Mutating a minibinder against a bacterial DUF3223 protein

The target is a bacterial DUF3223 domain-containing protein, and the sequence used here may be just one domain of it.

Target sequence: MVKKPITIGPHHFSKKGDAATFLKTMLHKYDVGDKVSAGDAAVLLAALALHPDAAAKMGAGITHFSVRSADFGSKCFWVNRIDGSTEKFSYKACIRG

The binder is a helical miniprotein of 81 residues.

Starting sequence: PPTLDELVALAEAGRFEALTDAMLDIVNVRELEEDERGLATMPDRDRAIEINAEYARLIYERTGSEEILRKIREAFMSSFQ

The site spans helices, strands and loops of the target. It is rich in positive side chains, including Lys4, Lys16, Lys24, Lys92 and Arg96, and also offers the aromatic ring of Phe72. The starting binder meets it mainly through helices 2 and 4.

All structures and outcomes here are computed, with a prediction rather than an assay deciding each ranking. Every mutation is in the binder, and each mutant is built from and compared with the incumbent, the best design so far.

1. D21Q and F80S together rank lower than the start. In helix 2, Asp21 forms salt bridges with target Lys24 and Lys92, while Phe80 in helix 4 rests against target Arg96. The mutations remove a charge and a ring, but the mutant cannot be placed reliably, and neither loss can be singled out.

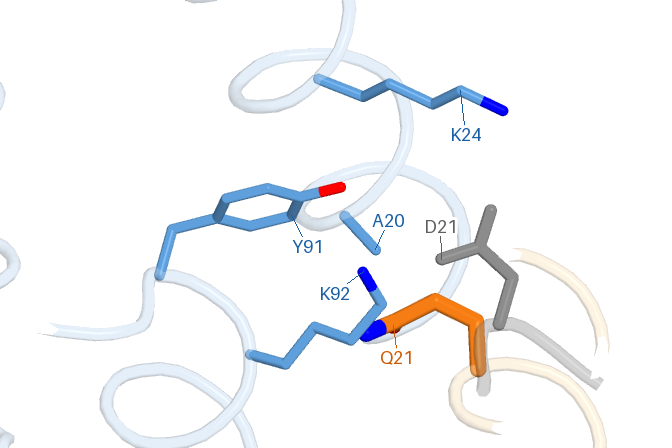
D21Q overlaid on the incumbent's pose, with the old side chain gray, the new one orange, and target Ala20, Lys24, Tyr91 and Lys92 blue. Only one of the repeated predictions is pictured each time, with dashes for its possible hydrogen bonds; some don't hold up in repeat predictions, and the text doesn't count them.

2. With L24W, predicted affinity decreases. Leu24 in helix 2 only grazes target Ala20, Ile95 and Arg96. Tryptophan offers more surface, but no dependable complex emerges, so the contacts leave the result unexplained.

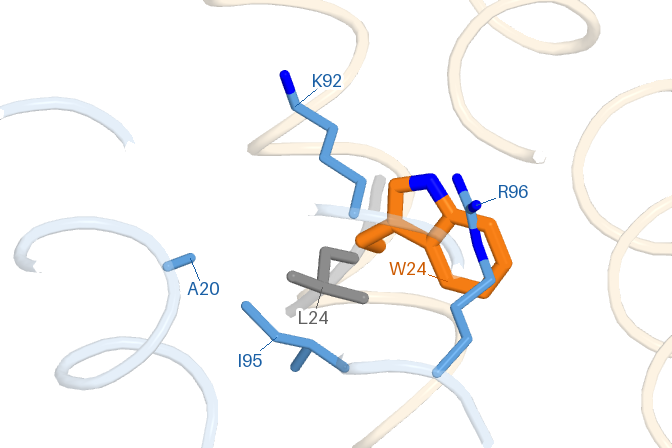
L24W overlaid on the incumbent's pose, near target Ala20, Lys92, Ile95 and Arg96.

3. P1H with Q81R, at the binder's two ends, underperforms in silico. Pro1 has no stable target contact, and Gln81 hydrogen bonds through its backbone to target His51 and Lys57. An arginine near that lysine might be repelled, though the new arrangement is too uncertain to tell.

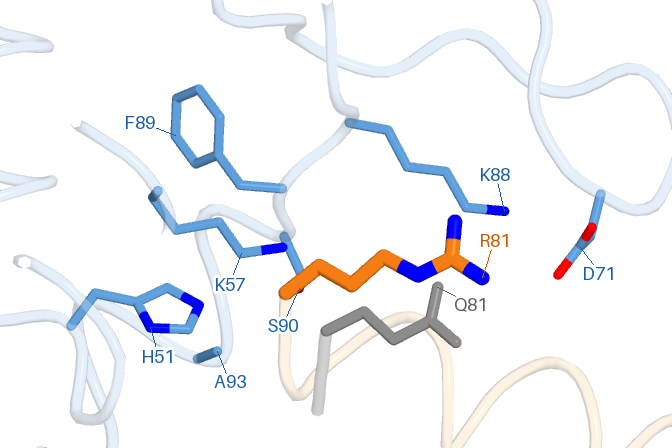
Q81R overlaid on the incumbent's pose, near target His51, Lys57, Asp71 and Lys88.

4. The combination V29P, K71F and E74S is expected to hurt. Val29 lies against target Met1, while Lys71 and Glu74 in helix 4 contact target Phe72. The mutant has no trustworthy pose. Proline may distort helix 2, but its effect is not isolated.

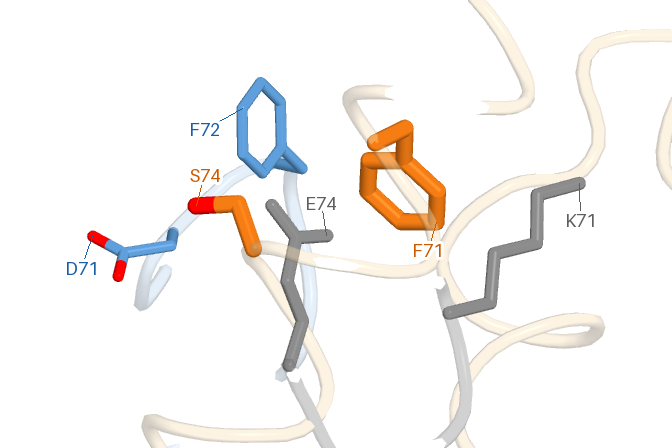
E74S and K71F beside target Asp71 and Phe72.

5. L24W, N28Y and L32D, all in helix 2, increase predicted affinity greatly, and this mutant becomes the incumbent. Trp24 now leans on target Lys92. Tyr28 covers target Lys16, Gly17 and Ala20, where asparagine reached only Lys16. Asp32 gives up leucine's packing against target Val2 and Lys3 for a light touch on Val2 and Lys15. Elsewhere, binder Glu31 gains a salt bridge to target Lys16. Since L24W alone ranked lower, any benefit from tryptophan appears to depend on its companions.

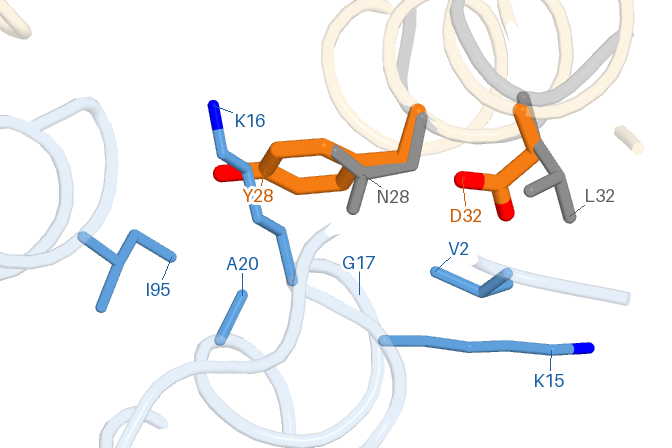
N28Y and L32D, with the old binder overlaid on the new pose, near target Val2, Lys15, Lys16, Gly17 and Ala20.

6. F80M ranks lower. Phe80 now just brushes target His51 and Ala93, and methionine does much the same, adding Ser90. These faint contacts explain little, although binder Glu74 also loses its packing against target Phe72.

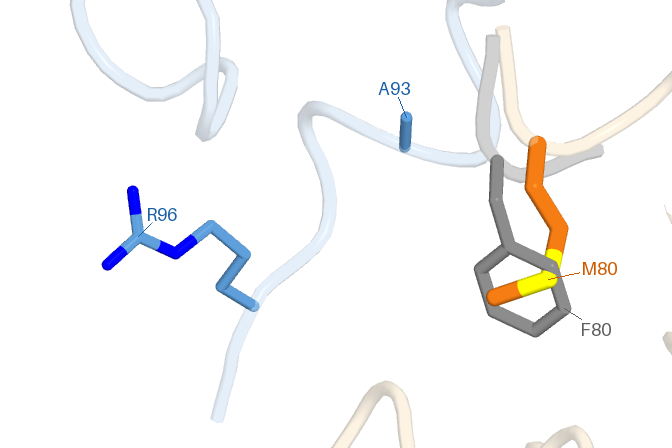
F80M beside target Ala93 and Arg96.

7. E31L is expected to reduce affinity sharply. Leucine at this helix 2 position still touches target Lys16 but cannot replace glutamate's salt bridge. Bridges from binder Asp21 to target Lys24 and from binder Asp35 to target Lys4 also disappear, suggesting a broad loss of charge pairing in this background.

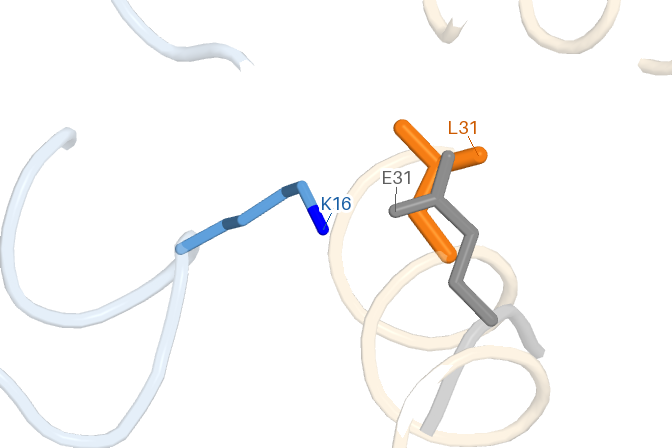
E31L beside target Lys16.

8. Together, Y28E, E74P and F80H rank far lower. Glu28 trades tyrosine's packing for a salt bridge to target Arg96, Pro74 nearly loses target Phe72, and His80 settles against target Lys92 and Ala93. Binder Asp21 loses both its salt bridges. That loss, or a proline within helix 4, could outweigh the new contacts.

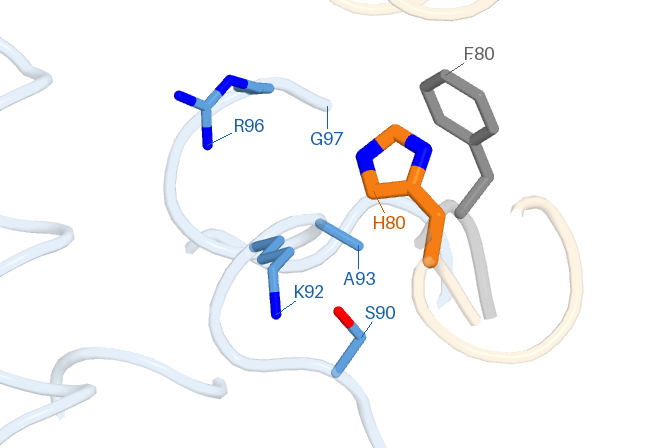
F80H among target Ser90, Lys92, Ala93, Arg96 and Gly97.

9. Predicted affinity falls steeply with W24P. The indole that lay against target Lys92 is gone, and no reliable complex is modelled. Proline also lacks the backbone amide hydrogen that a helix uses, so both packing and helix 2 probably suffer.

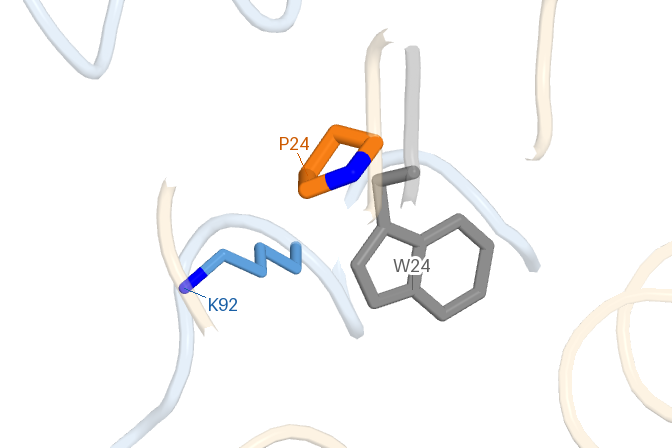
W24P beside target Lys92.

10. The mutant carrying D32Y, E74D and F80Y underperforms by a wide margin in silico. In the incumbent, Asp32 and Phe80 make only glancing contacts, while Glu74 rests on target Phe72. The mutations remove a negative charge near target Lys15, shorten one side chain and enlarge a ring, but without a credible pose the cause stays open.

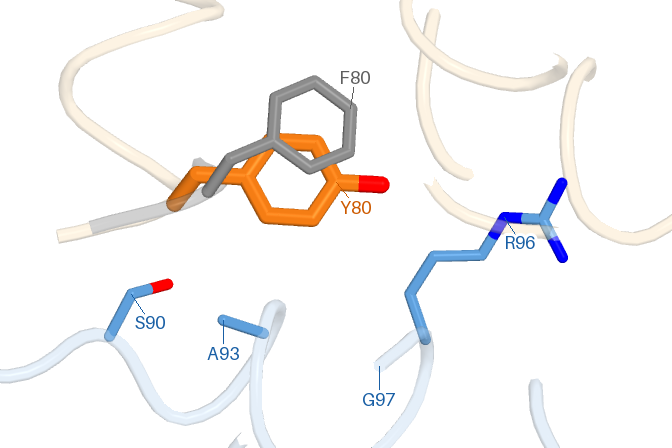
F80Y among target Ser90, Ala93, Arg96 and Gly97.

11. E31D ranks far below the incumbent. Aspartate keeps the charge but is one methylene shorter, and it pairs with target Arg96 instead of Lys16. Binder Asp35 also loses its bridge to target Lys4. Charge alone is evidently not enough at this position, and reach may matter.

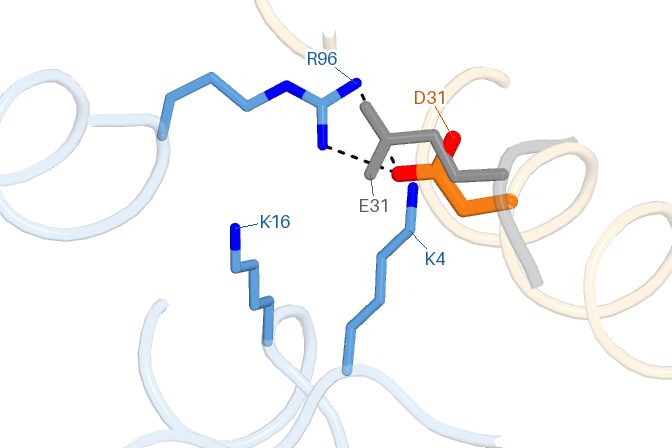
E31D with target Lys4, Lys16 and Arg96.

12. Y28N with E74V outperforms the incumbent in silico, and both mutations carry forward. Position 28 returns to asparagine, exchanging tyrosine's packing for a hydrogen bond to target Arg96. Val74 keeps the contact with target Phe72, using a nonpolar side chain that plausibly suits the ring better. Binder Trp24 and Glu31 also engage Arg96, and binder Asp25 pairs with target Lys24. Neither mutation can take the credit alone.

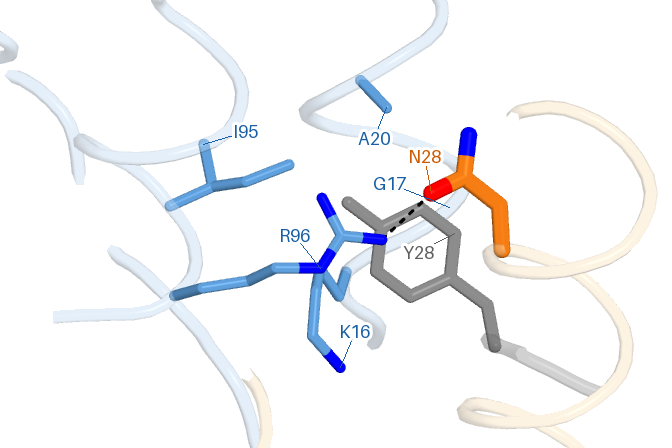
Y28N among target Lys16, Gly17, Ala20, Ile95 and Arg96.

13. W24D, A48Q and S78N are jointly expected to reduce affinity. Asp24 forms salt bridges with target Lys24 and Lys92 in place of tryptophan's packing against Lys92 and Arg96. Gln48 in helix 3 stays peripheral, like the alanine before it. Asn78 in helix 4 loses serine's hydrogen bonds to target Asp71 and Lys88. The new charge pairs apparently do not repay these losses.

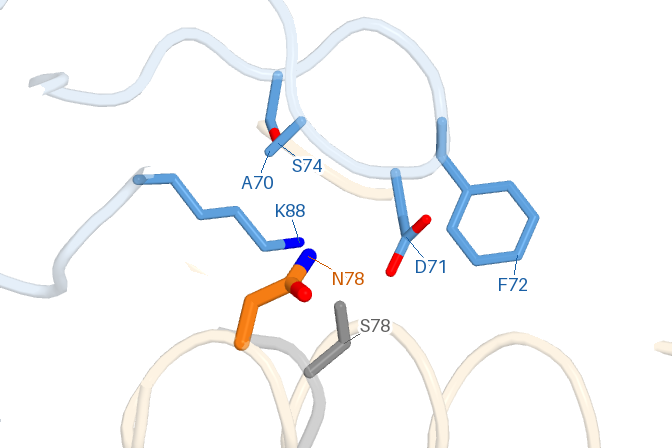
S78N near target Asp71, Phe72, Ser74 and Lys88.

14. E17G ranks higher and joins the incumbent. Glu17 in helix 2 lay against target Ser74, whereas glycine only skims Ser74 and Phe72. Removing the side chain may relieve crowding, but the contacts offer no clear explanation.

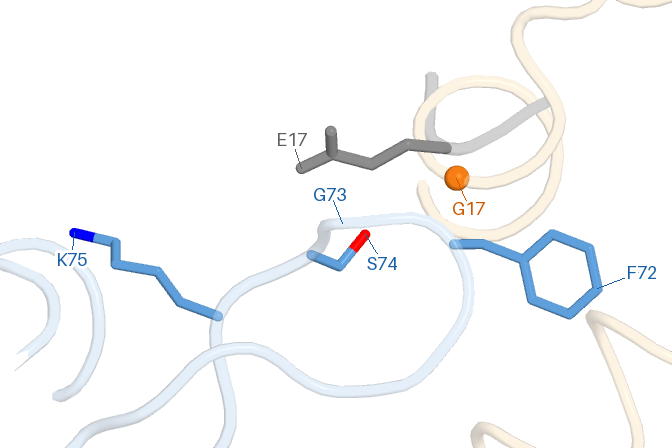
E17G beside target Phe72, Gly73, Ser74 and Lys75.

15. With V27Q and A40V, predicted affinity decreases. Gln27 in helix 2 loses valine's faint contact with target Arg96, while Val40, in a loop, meets target Lys4 more fully than alanine did. Binder Trp24 leaves target Arg96 and binder Glu31 leaves target Lys16, so the cost may be indirect.

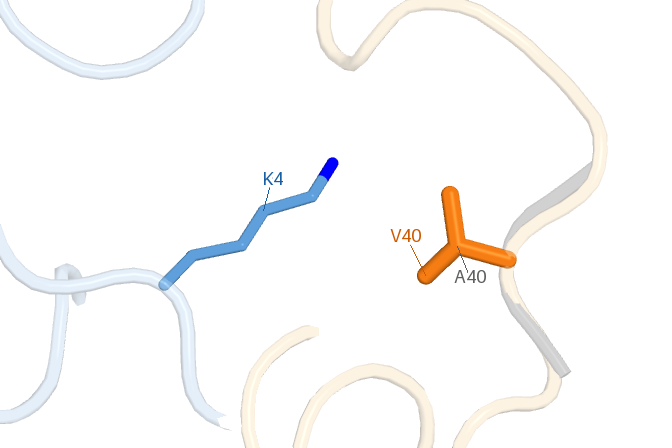
A40V beside target Lys4.

16. V27L plus N28Y is expected to hurt considerably. Leu27 makes no lasting contact. Tyr28 covers target Lys16, Gly17, Ala20 and Ile95 and bonds to the backbone of Lys92, but gives up asparagine's hydrogen bond to target Arg96. More contact need not mean a higher rank. Tyrosine was part of the gain in mutant 5, so its value may depend on context, and here it is not separated from V27L.

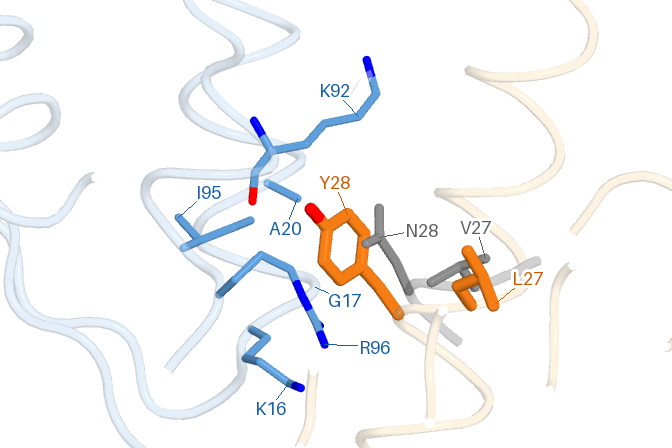
N28Y and V27L among target Lys16, Gly17, Ala20, Lys92, Ile95 and Arg96.

17. E31L, made in the present incumbent, is expected to enhance affinity and is kept. Glu31 bridged target Lys16 and Arg96, whereas leucine lies against Arg96. Binder Asp21 regains its bridge to target Lys92, and binder Asn28 adds a backbone hydrogen bond to Arg96. The same mutation ranked far lower in mutant 7. One reading is that leucine now has a different packing partner, while binder Asp44 supplies a countercharge for both Lys16 and Arg96.

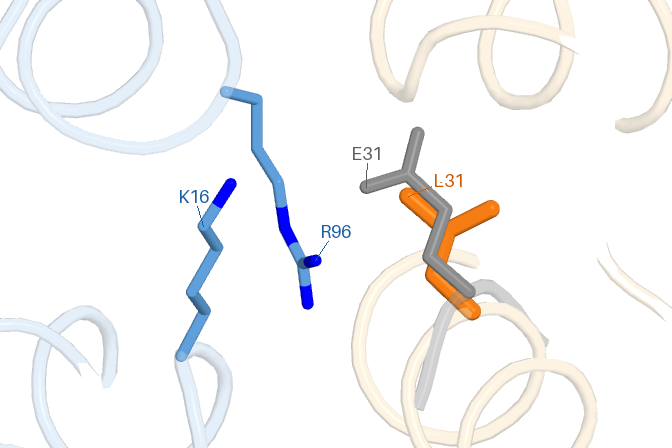
E31L with target Lys16 and Arg96.

18. D44S leaves predicted affinity about unchanged, and the incumbent stays. Asp44 in helix 3 forms salt bridges with target Lys16 and Arg96, while serine hydrogen bonds to the Arg96 backbone. That bond and a new one from binder Gln81 to target Lys88 may compensate. The countercharge from Asp44 thus seems dispensable and cannot by itself explain mutant 17.

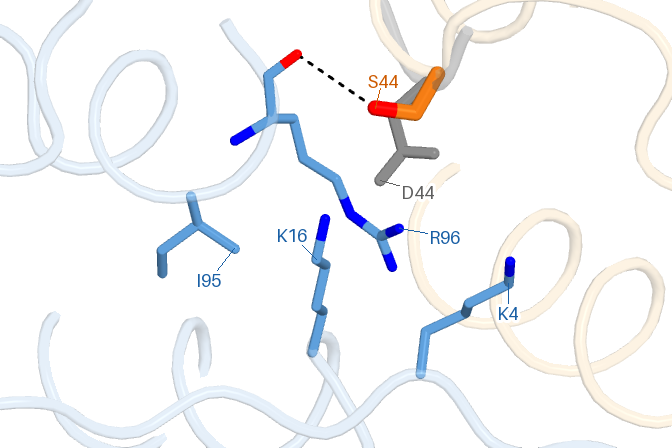
D44S among target Lys4, Lys16, Ile95 and Arg96.

The best design overall is mutant 17, which differs from the start by E17G, L24W, E31L, L32D and E74V. It ranks far higher than the start, and its interface is predicted with confidence.

Final sequence: PPTLDELVALAEAGRFGALTDAMWDIVNVRLDEEDERGLATMPDRDRAIEINAEYARLIYERTGSEEILRKIRVAFMSSFQ

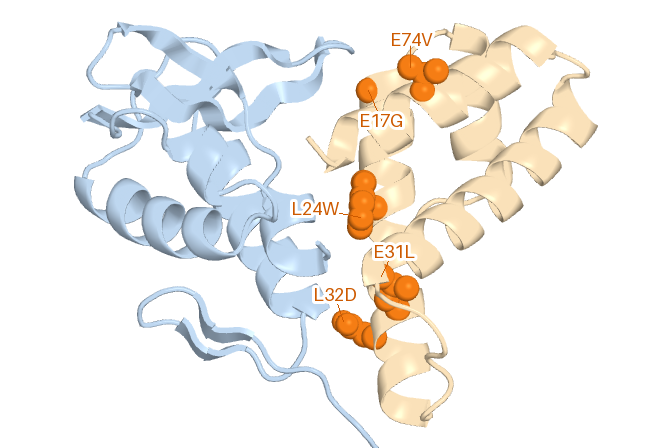
The final complex, with the target pale blue, the binder pale orange and the side chains that differ from the start as orange spheres.

The predictions favor a binder that meets this positive surface with acidic side chains along helix 2. Binder Asp21, Asp25, Asp32, Asp35 and Glu36 pair with target Lys92, Lys24, Arg96, Lys4 and Lys15, respectively. Lysine and arginine also offer surface for packing, and the preferred arrangement surrounds target Arg96 with a large aromatic at binder position 24, a small hydrogen-bonding amide at 28 and a leucine at 31. That leucine is favored only in the later background. Binder position 17 does well as glycine, and 44 accepts aspartate or serine.

On helix 4, the predictions favor compact nonpolar Val74 and Ala75 against target Phe72, with Ser78 hydrogen bonding to target Asp71. The backbone of binder Ser79 and Gln81 adds bonds to target Ser90, His51 and Lys57. The predictions argue against prolines in the contacting helices, aspartate at 31 and replacing binder Trp24 or Phe80, although much of that evidence comes from combined mutations.